Client: What is the starting design, and how does it sit on its target?

Consultant: It is an 83-residue minibinder against TusB, a sulfurtransferase complex subunit from Corallincola. All structures and binding outcomes here are computed, and none is measured.

Target: MKPLIILSEPLPAATATSLPSDSTLLLRAEACLMLHQPDQYAWLTQHSGECLVLADDATARGVRSGSQDFHLITMDEMVDLTLTHQPVISW

Starting binder: GKIREEKFEIEGIEVNIRLEELENDEADPTVIYRKGDVILKQNFVPHNFEKNKDFFEELVDLQAKKIKKMSKEKIIKLMKESQ

Predicted complex (target, then binder):
Amino acid sequence: MKPLIILSEPLPAATATSLPSDSTLLLRAEACLMLHQPDQYAWLTQHSGECLVLADDATARGVRSGSQDFHLITMDEMVDLTLTHQPVISW
Amino acid sequence: GKIREEKFEIEGIEVNIRLEELENDEADPTVIYRKGDVILKQNFVPHNFEKNKDFFEELVDLQAKKIKKMSKEKIIKLMKESQ
């Protein structure tokens, strides 16, 4: 199973180098704010695994669903990921 | 410190869903499937538990609801894929 990494705060590029390259990323809470600063967090588009965003958290922080660089998912879909990924790590 | 735990059975498969609060603002949400001597344990390693407590509690509640609707065949498939 692929790793699932749940990010709840912005993650600097230097720390992002320690992420498994094949991991699925899920942005929630304050981590969604990284999408407002694409130059500072360009590492997100360079990550080879799937990058997903919790839709309700993104909407609450003014992130629009029109970007083609990430996929918005529901809490229900995120729960499904936690049952099909191993390990699941929340930073 | 154990916070909450739910145990049930699906067609001969024992399921244990737990959220255990640990020291140092950590927790151990765990899903354990057991059929005889075969065990699948899915680990979840959260940091900053108190700040995210509502999220993890909702997560565990929704996991329980989804697992209760799973077929025996789906659970066996998960147990095989974890080997």

The binder's fourth strand pairs with the target's strand at V88 and S90, through the backbones of N43, V45 and H47. Its first helix lays F55, L59, L62 and Q63 against the target's helix around M75, M78, V79, T82 and L83. At the edges, binder K51 forms a salt bridge with target E9, and binder K66 with target D76 and D80. Each trial mutates the parent, meaning the best design so far.

Client: The first trial changes Q to D at position 42 and L to I at position 59. Better, worse or tie?

Consultant: A predicted tie. On the strand, D42 loses glutamine's packing and hydrogen bond with target L83. On the helix, I59 trades target V79 and T82 for M78. The changes could be individually harmless or could offset each other.

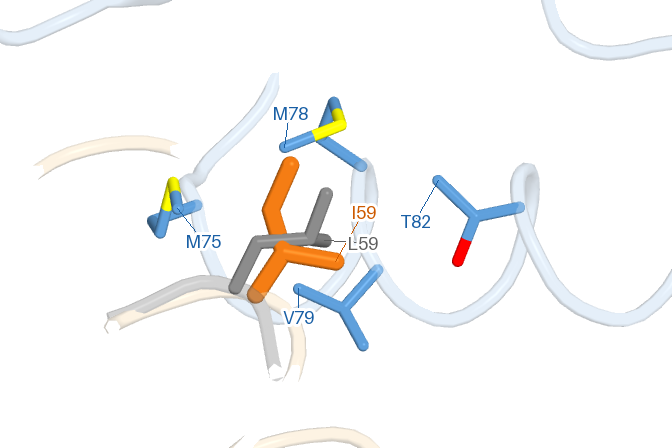
L to I at position 59 near target M75, M78, V79 and T82, with the old side chain gray, the new one orange and target residues blue. The close-ups each come from a single predicted structure, whose polar contacts are dashed; the text follows the consensus of the predictions, so the two can differ.

Client: If the parent acquires K to S at position 66, which way does binding move?

Consultant: Probably nowhere; the prediction stays flat. Serine gives up the salt bridges to target D76 and D80 and only grazes V79 and L83. Those charge pairs seem dispensable, perhaps because water competes for them.

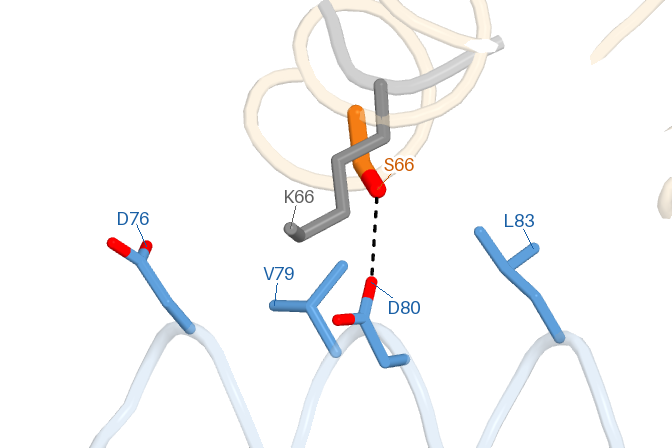
K to S at position 66, with target D76, V79, D80 and L83.

Client: Is P to F at position 46 beneficial, detrimental or neutral?

Consultant: Beneficial in the model, so it joins the parent. Proline hardly reaches target S90, whereas phenylalanine packs against it. Binder V45 and H47 gain packing on target I89 and S90, and F44 shifts from S90 to T82. Proline lacks a backbone NH and fits strands poorly, so its removal may matter as much as the new ring.

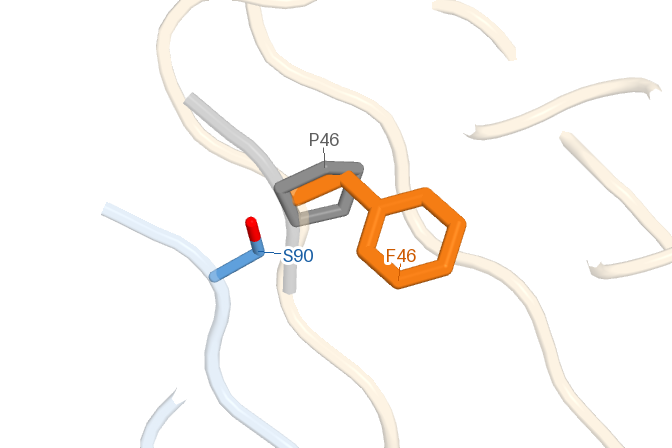
P to F at position 46, with target S90.

Client: How would you tag L to Q at position 40?

Consultant: As a predicted tie. This strand leucine only brushes target Q86, and glutamine finds no lasting contact, so there is little to lose.

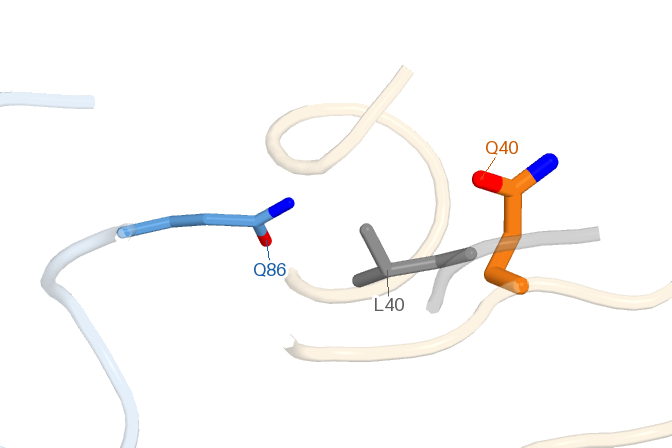
L to Q at position 40, with target Q86.

Client: Where would Q to L at position 63 take binding?

Consultant: It is expected to stay level. Leucine drops the hydrogen bond to target T82, keeps L83 and adds V79. Nonpolar packing plausibly compensates for the polar bond on this stretch of helix.

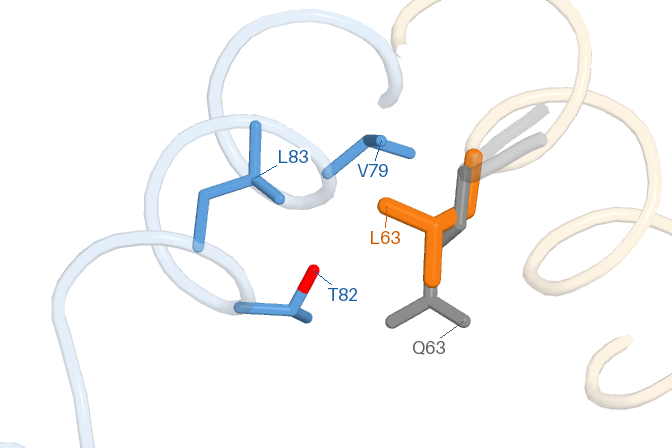
Q to L at position 63, with target V79, T82 and L83.

Client: Which label fits Q to K at position 42?

Consultant: Neutral, as predicted. Lysine still rests on target L83, but hydrogen bonds to the H85 backbone and to Q86 in place of the L83 backbone. Exchanging polar partners brings no apparent advantage.

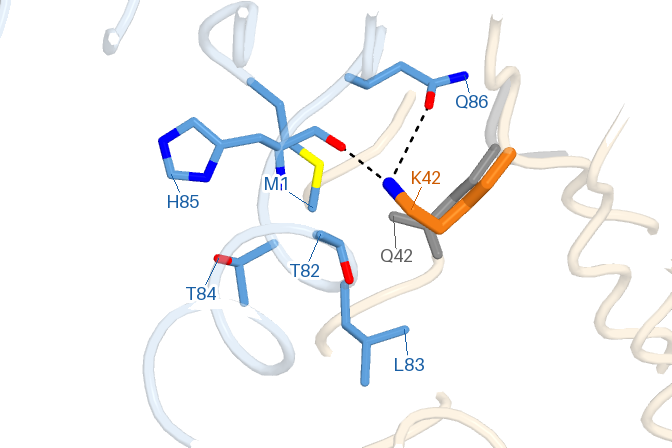
Q to K at position 42, with target L83, H85 and Q86.

Client: And L to F at position 40: better, worse or tie?

Consultant: A computed tie. The ring reaches target M1, where leucine merely skims Q86. With glutamine also tying, this position looks peripheral.

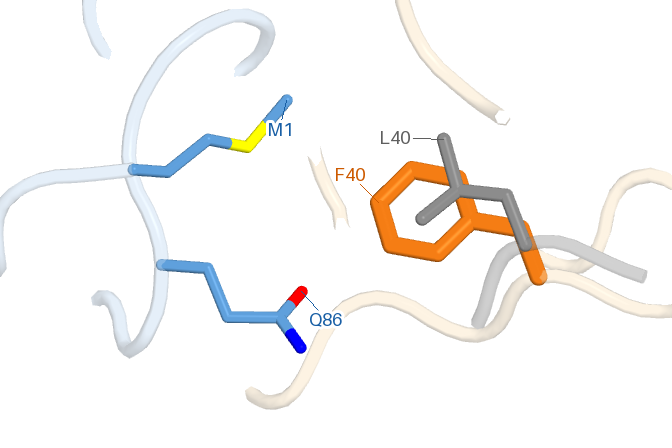
L to F at position 40, with target M1 and Q86.

Client: Suppose the parent gains V to K at position 45 and F to Y at position 56. Which direction?

Consultant: Upward, the model predicts, and both carry forward. K45 keeps valine's backbone bonds to target V88 and S90 and its packing on I89. On the helix, Y56 still packs on target S90, and its hydroxyl allows a new hydrogen bond there. That is an appealing explanation, but neither mutation is tested alone.

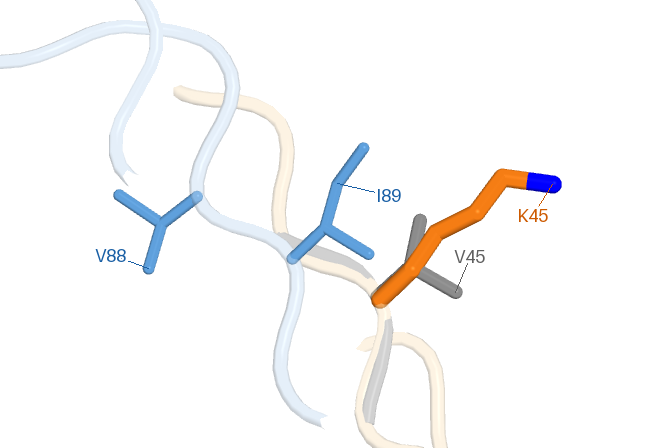
V to K at position 45, with target V88 and I89.

Client: On this parent, what label does Q to K at position 42 get?

Consultant: The prediction is neutral again. Glutamine now bonds to the backbones of target L83 and H85. Lysine retains the H85 bond and the packing on L83, which appears sufficient.

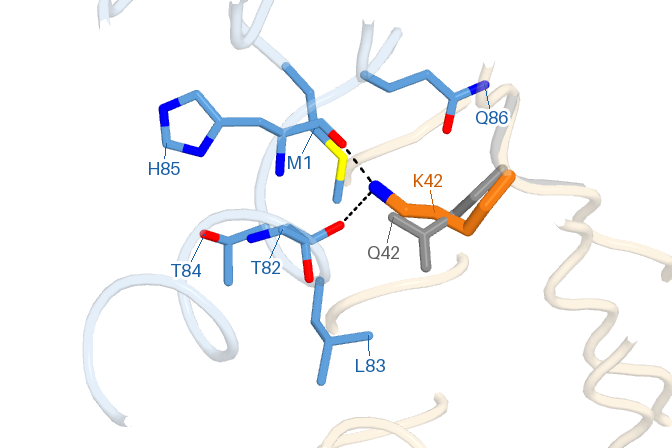
Q to K at position 42, with target L83, H85 and Q86.

Client: What is the tag for N to H at position 43?

Consultant: Tie, by prediction. Both residues pair with target V88 through the backbone, a bond that histidine can make as readily as asparagine.

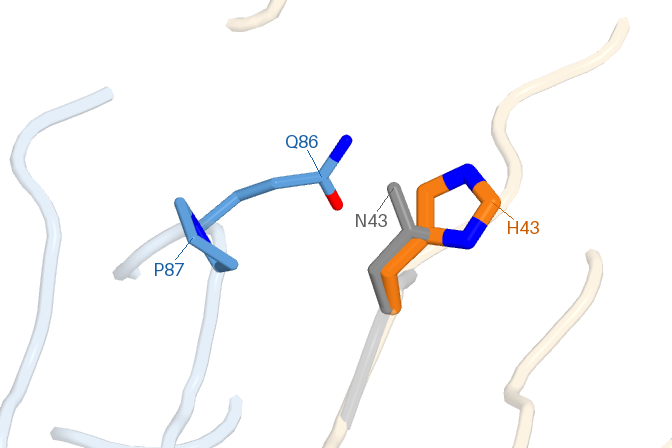
N to H at position 43, with target Q86 and P87.

Client: Would K to R at position 66, with E to D at position 81, move binding?

Consultant: Most likely not; it is modelled as flat. Arginine keeps the salt bridge to target D80, loses D76 and adds packing on L83. In the binder's second helix, D81 loses only a faint touch on target M1. This fits the earlier tolerance of serine at 66.

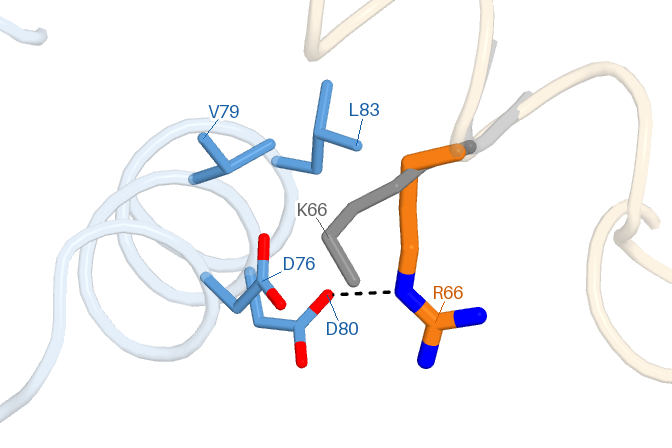
K to R at position 66, with target D76, V79, D80 and L83.

Client: Choose a label for P to F at position 29.

Consultant: Beneficial, according to the prediction, and the parent takes it on. Neither residue holds a contact with the target from this spot on the third strand. Elsewhere, binder F55 gains target I6 and L59 gains M78, while Q42, F46 and K51 lose some packing. Replacing another strand proline may help the fold, but the contacts give no clear explanation.

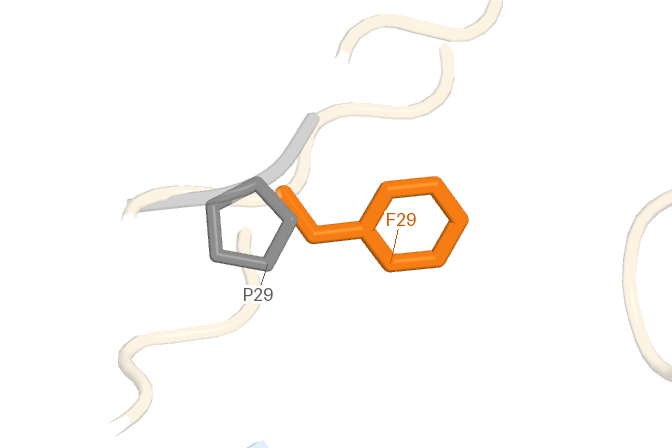
P to F at position 29, with no target residue close enough to draw.

Client: Better, worse or tie for R to K at position 4?

Consultant: A modelled tie. The mutation preserves a positive charge on the first strand, and neither side chain engages the target.

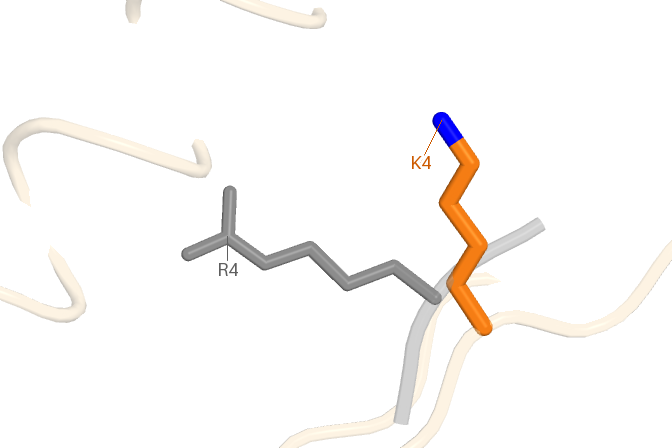
R to K at position 4, with no target residue close enough to draw.

Client: If the parent takes L to F at position 59, where does binding go?

Consultant: Probably nowhere, on the prediction. Leucine packs on target M78, and phenylalanine extends that to M75, V79 and T82. However, binder F55 loses target I6, and Q42 and Q63 lose contacts with L83. The larger ring may gain ground at its neighbours' expense.

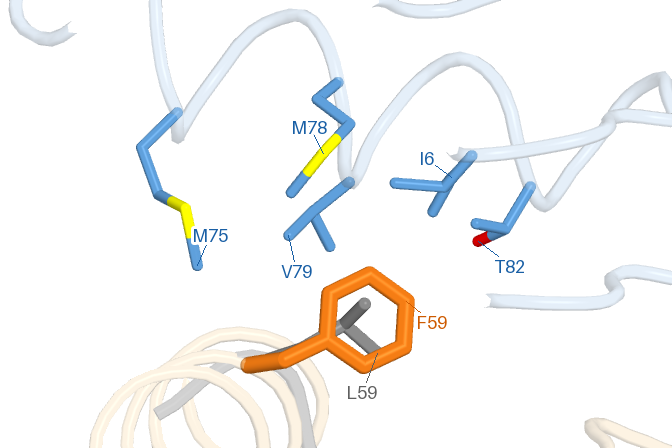
L to F at position 59, with target M75, M78, V79 and T82.

Client: How do you label K to S at position 45 plus K to L at position 51?

Consultant: Neutral in the model. S45 preserves the backbone pairing with target V88 and S90 and packs on I89, while L51 abandons the salt bridge to target E9. Unless the effects cancel, neither lysine is essential.

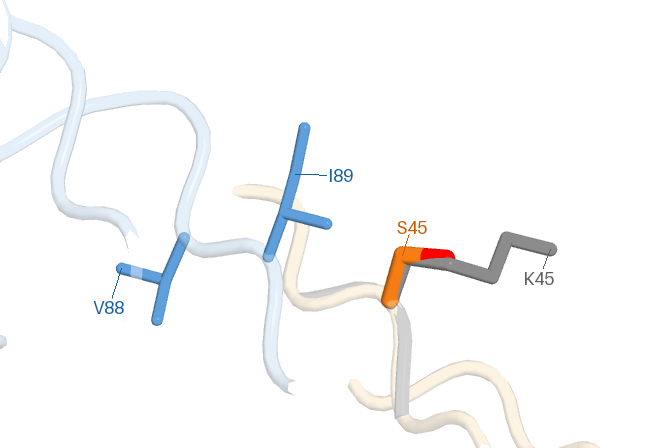
K to S at position 45, with target V88 and I89.

Client: Which tag goes on L to M at position 19?

Consultant: Better, as computed, so the parent now includes it. This second-strand position has no stable target contact before or after. Flexible methionine might settle better within the binder, but the contacts do not explain the gain.

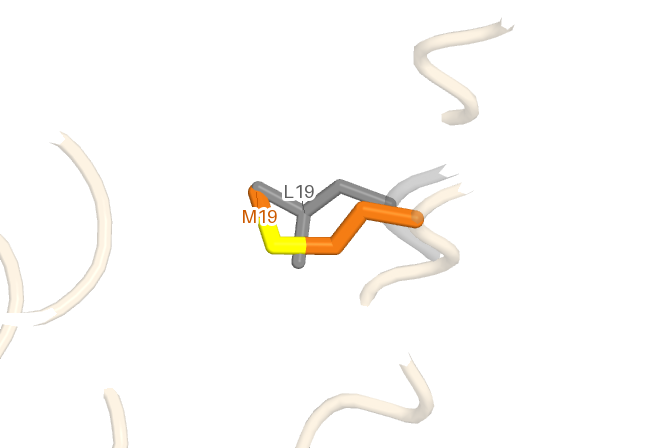
L to M at position 19, with no target residue close enough to draw.

Client: Which way would N to L at position 48 send binding?

Consultant: Sharply downward, the model predicts. In the loop after the pairing strand, asparagine just touches target W91, and leucine just touches E9. Binder Y56 also loses its hydrogen bond to the target's S90 backbone. Asparagine often supports turns that leucine suits poorly, so it may be holding the strand and helix in position.

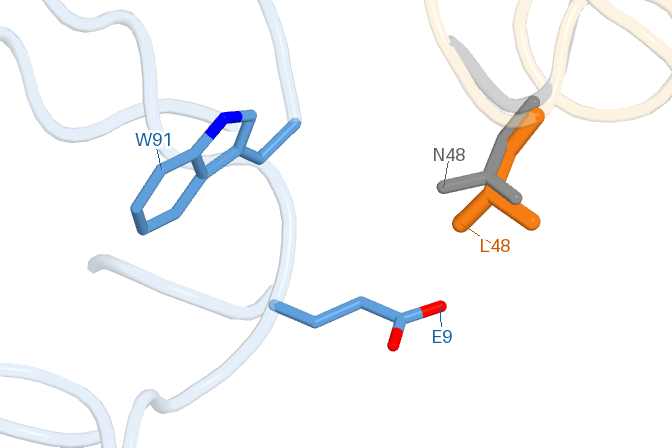
N to L at position 48, with target E9 and W91.

Client: Beneficial, detrimental or neutral: F to V at position 44 with L to Y at position 78?

Consultant: Detrimental, by prediction. V44 keeps target V88 but loses T82, and binder F55 loses target I6. In the second helix, Y78 turns slight contacts with target L83 and T84 into packing. Shrinking the ring at 44 may leave a gap between the target's strand and helix, though either mutation could be responsible.

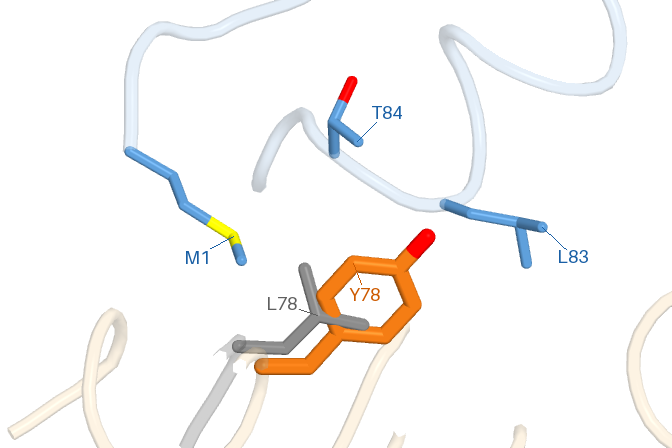
L to Y at position 78, with target M1, L83 and T84.

Client: How would you tag F to L at position 55 with K to R at position 74?

Consultant: Far worse in the prediction. L55 keeps target I6 and R28 but loses M75 and M78, and binder Y56 loses its hydrogen bonds to target S90. R74 grazes target D80 and L83, where lysine has no steady contact. Losing the ring that spans this patch is the likelier cause, but the pair does not isolate it.

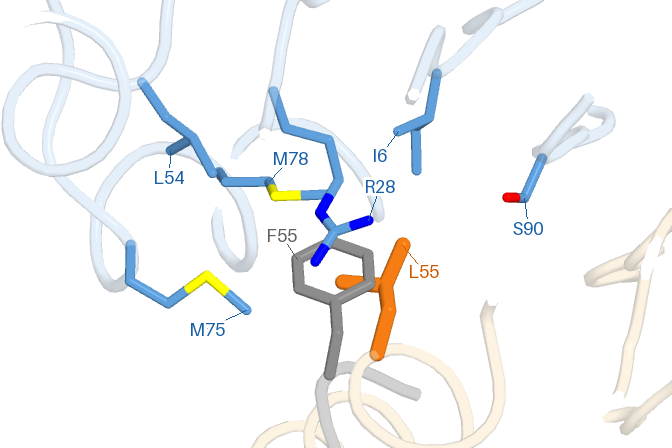
F to L at position 55, with target I6, R28, M75 and M78.

Client: Which design is best overall?

Consultant: The one with L to M at position 19, P to F at positions 29 and 46, V to K at position 45, and F to Y at position 56. It is predicted to bind far better than the start, with a confidently modelled interface.

Final binder: GKIREEKFEIEGIEVNIRMEELENDEADFTVIYRKGDVILKQNFKFHNFEKNKDFYEELVDLQAKKIKKMSKEKIIKLMKESQ

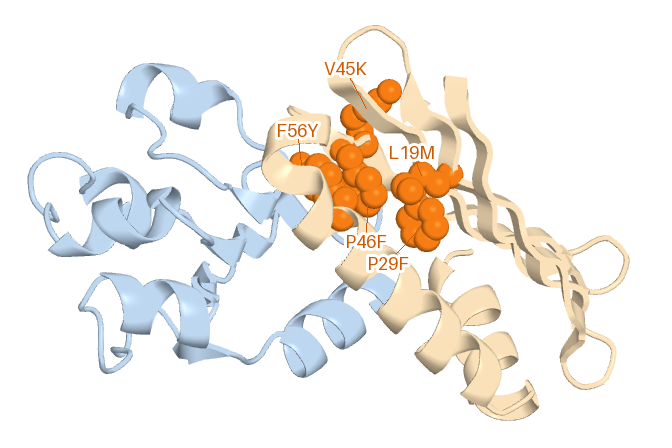
The final complex, with the target pale blue, the binder pale orange and side chains that differ from the start as orange spheres.

Client: So what does this target want from a binder?

Consultant: The predictions favor a strand that pairs with target V88 and S90 through binder positions 43, 45 and 47, with some freedom of side chain at 43 and 45. Beside it, they favor aromatics: F44 against target T82 and V88, F55 across I6, R28, M75 and M78, and Y56 hydrogen bonding to S90. The evidence for each comes from paired mutations.

Binder L59, L62, Q63 and I67 cover the target's helix, where extra bulk at 59 or a nonpolar residue at 63 brings no predicted gain. Positions 40 and 42 are tolerant, and the salt bridges from 51 and 66 look optional. The binder's own fold seems to matter too, given the predicted benefit of M19 and F29 away from the target. The predictions argue against proline at 29 or 46, against leucine in place of the loop's N48 and, more tentatively, against shrinking the rings at 44 and 55.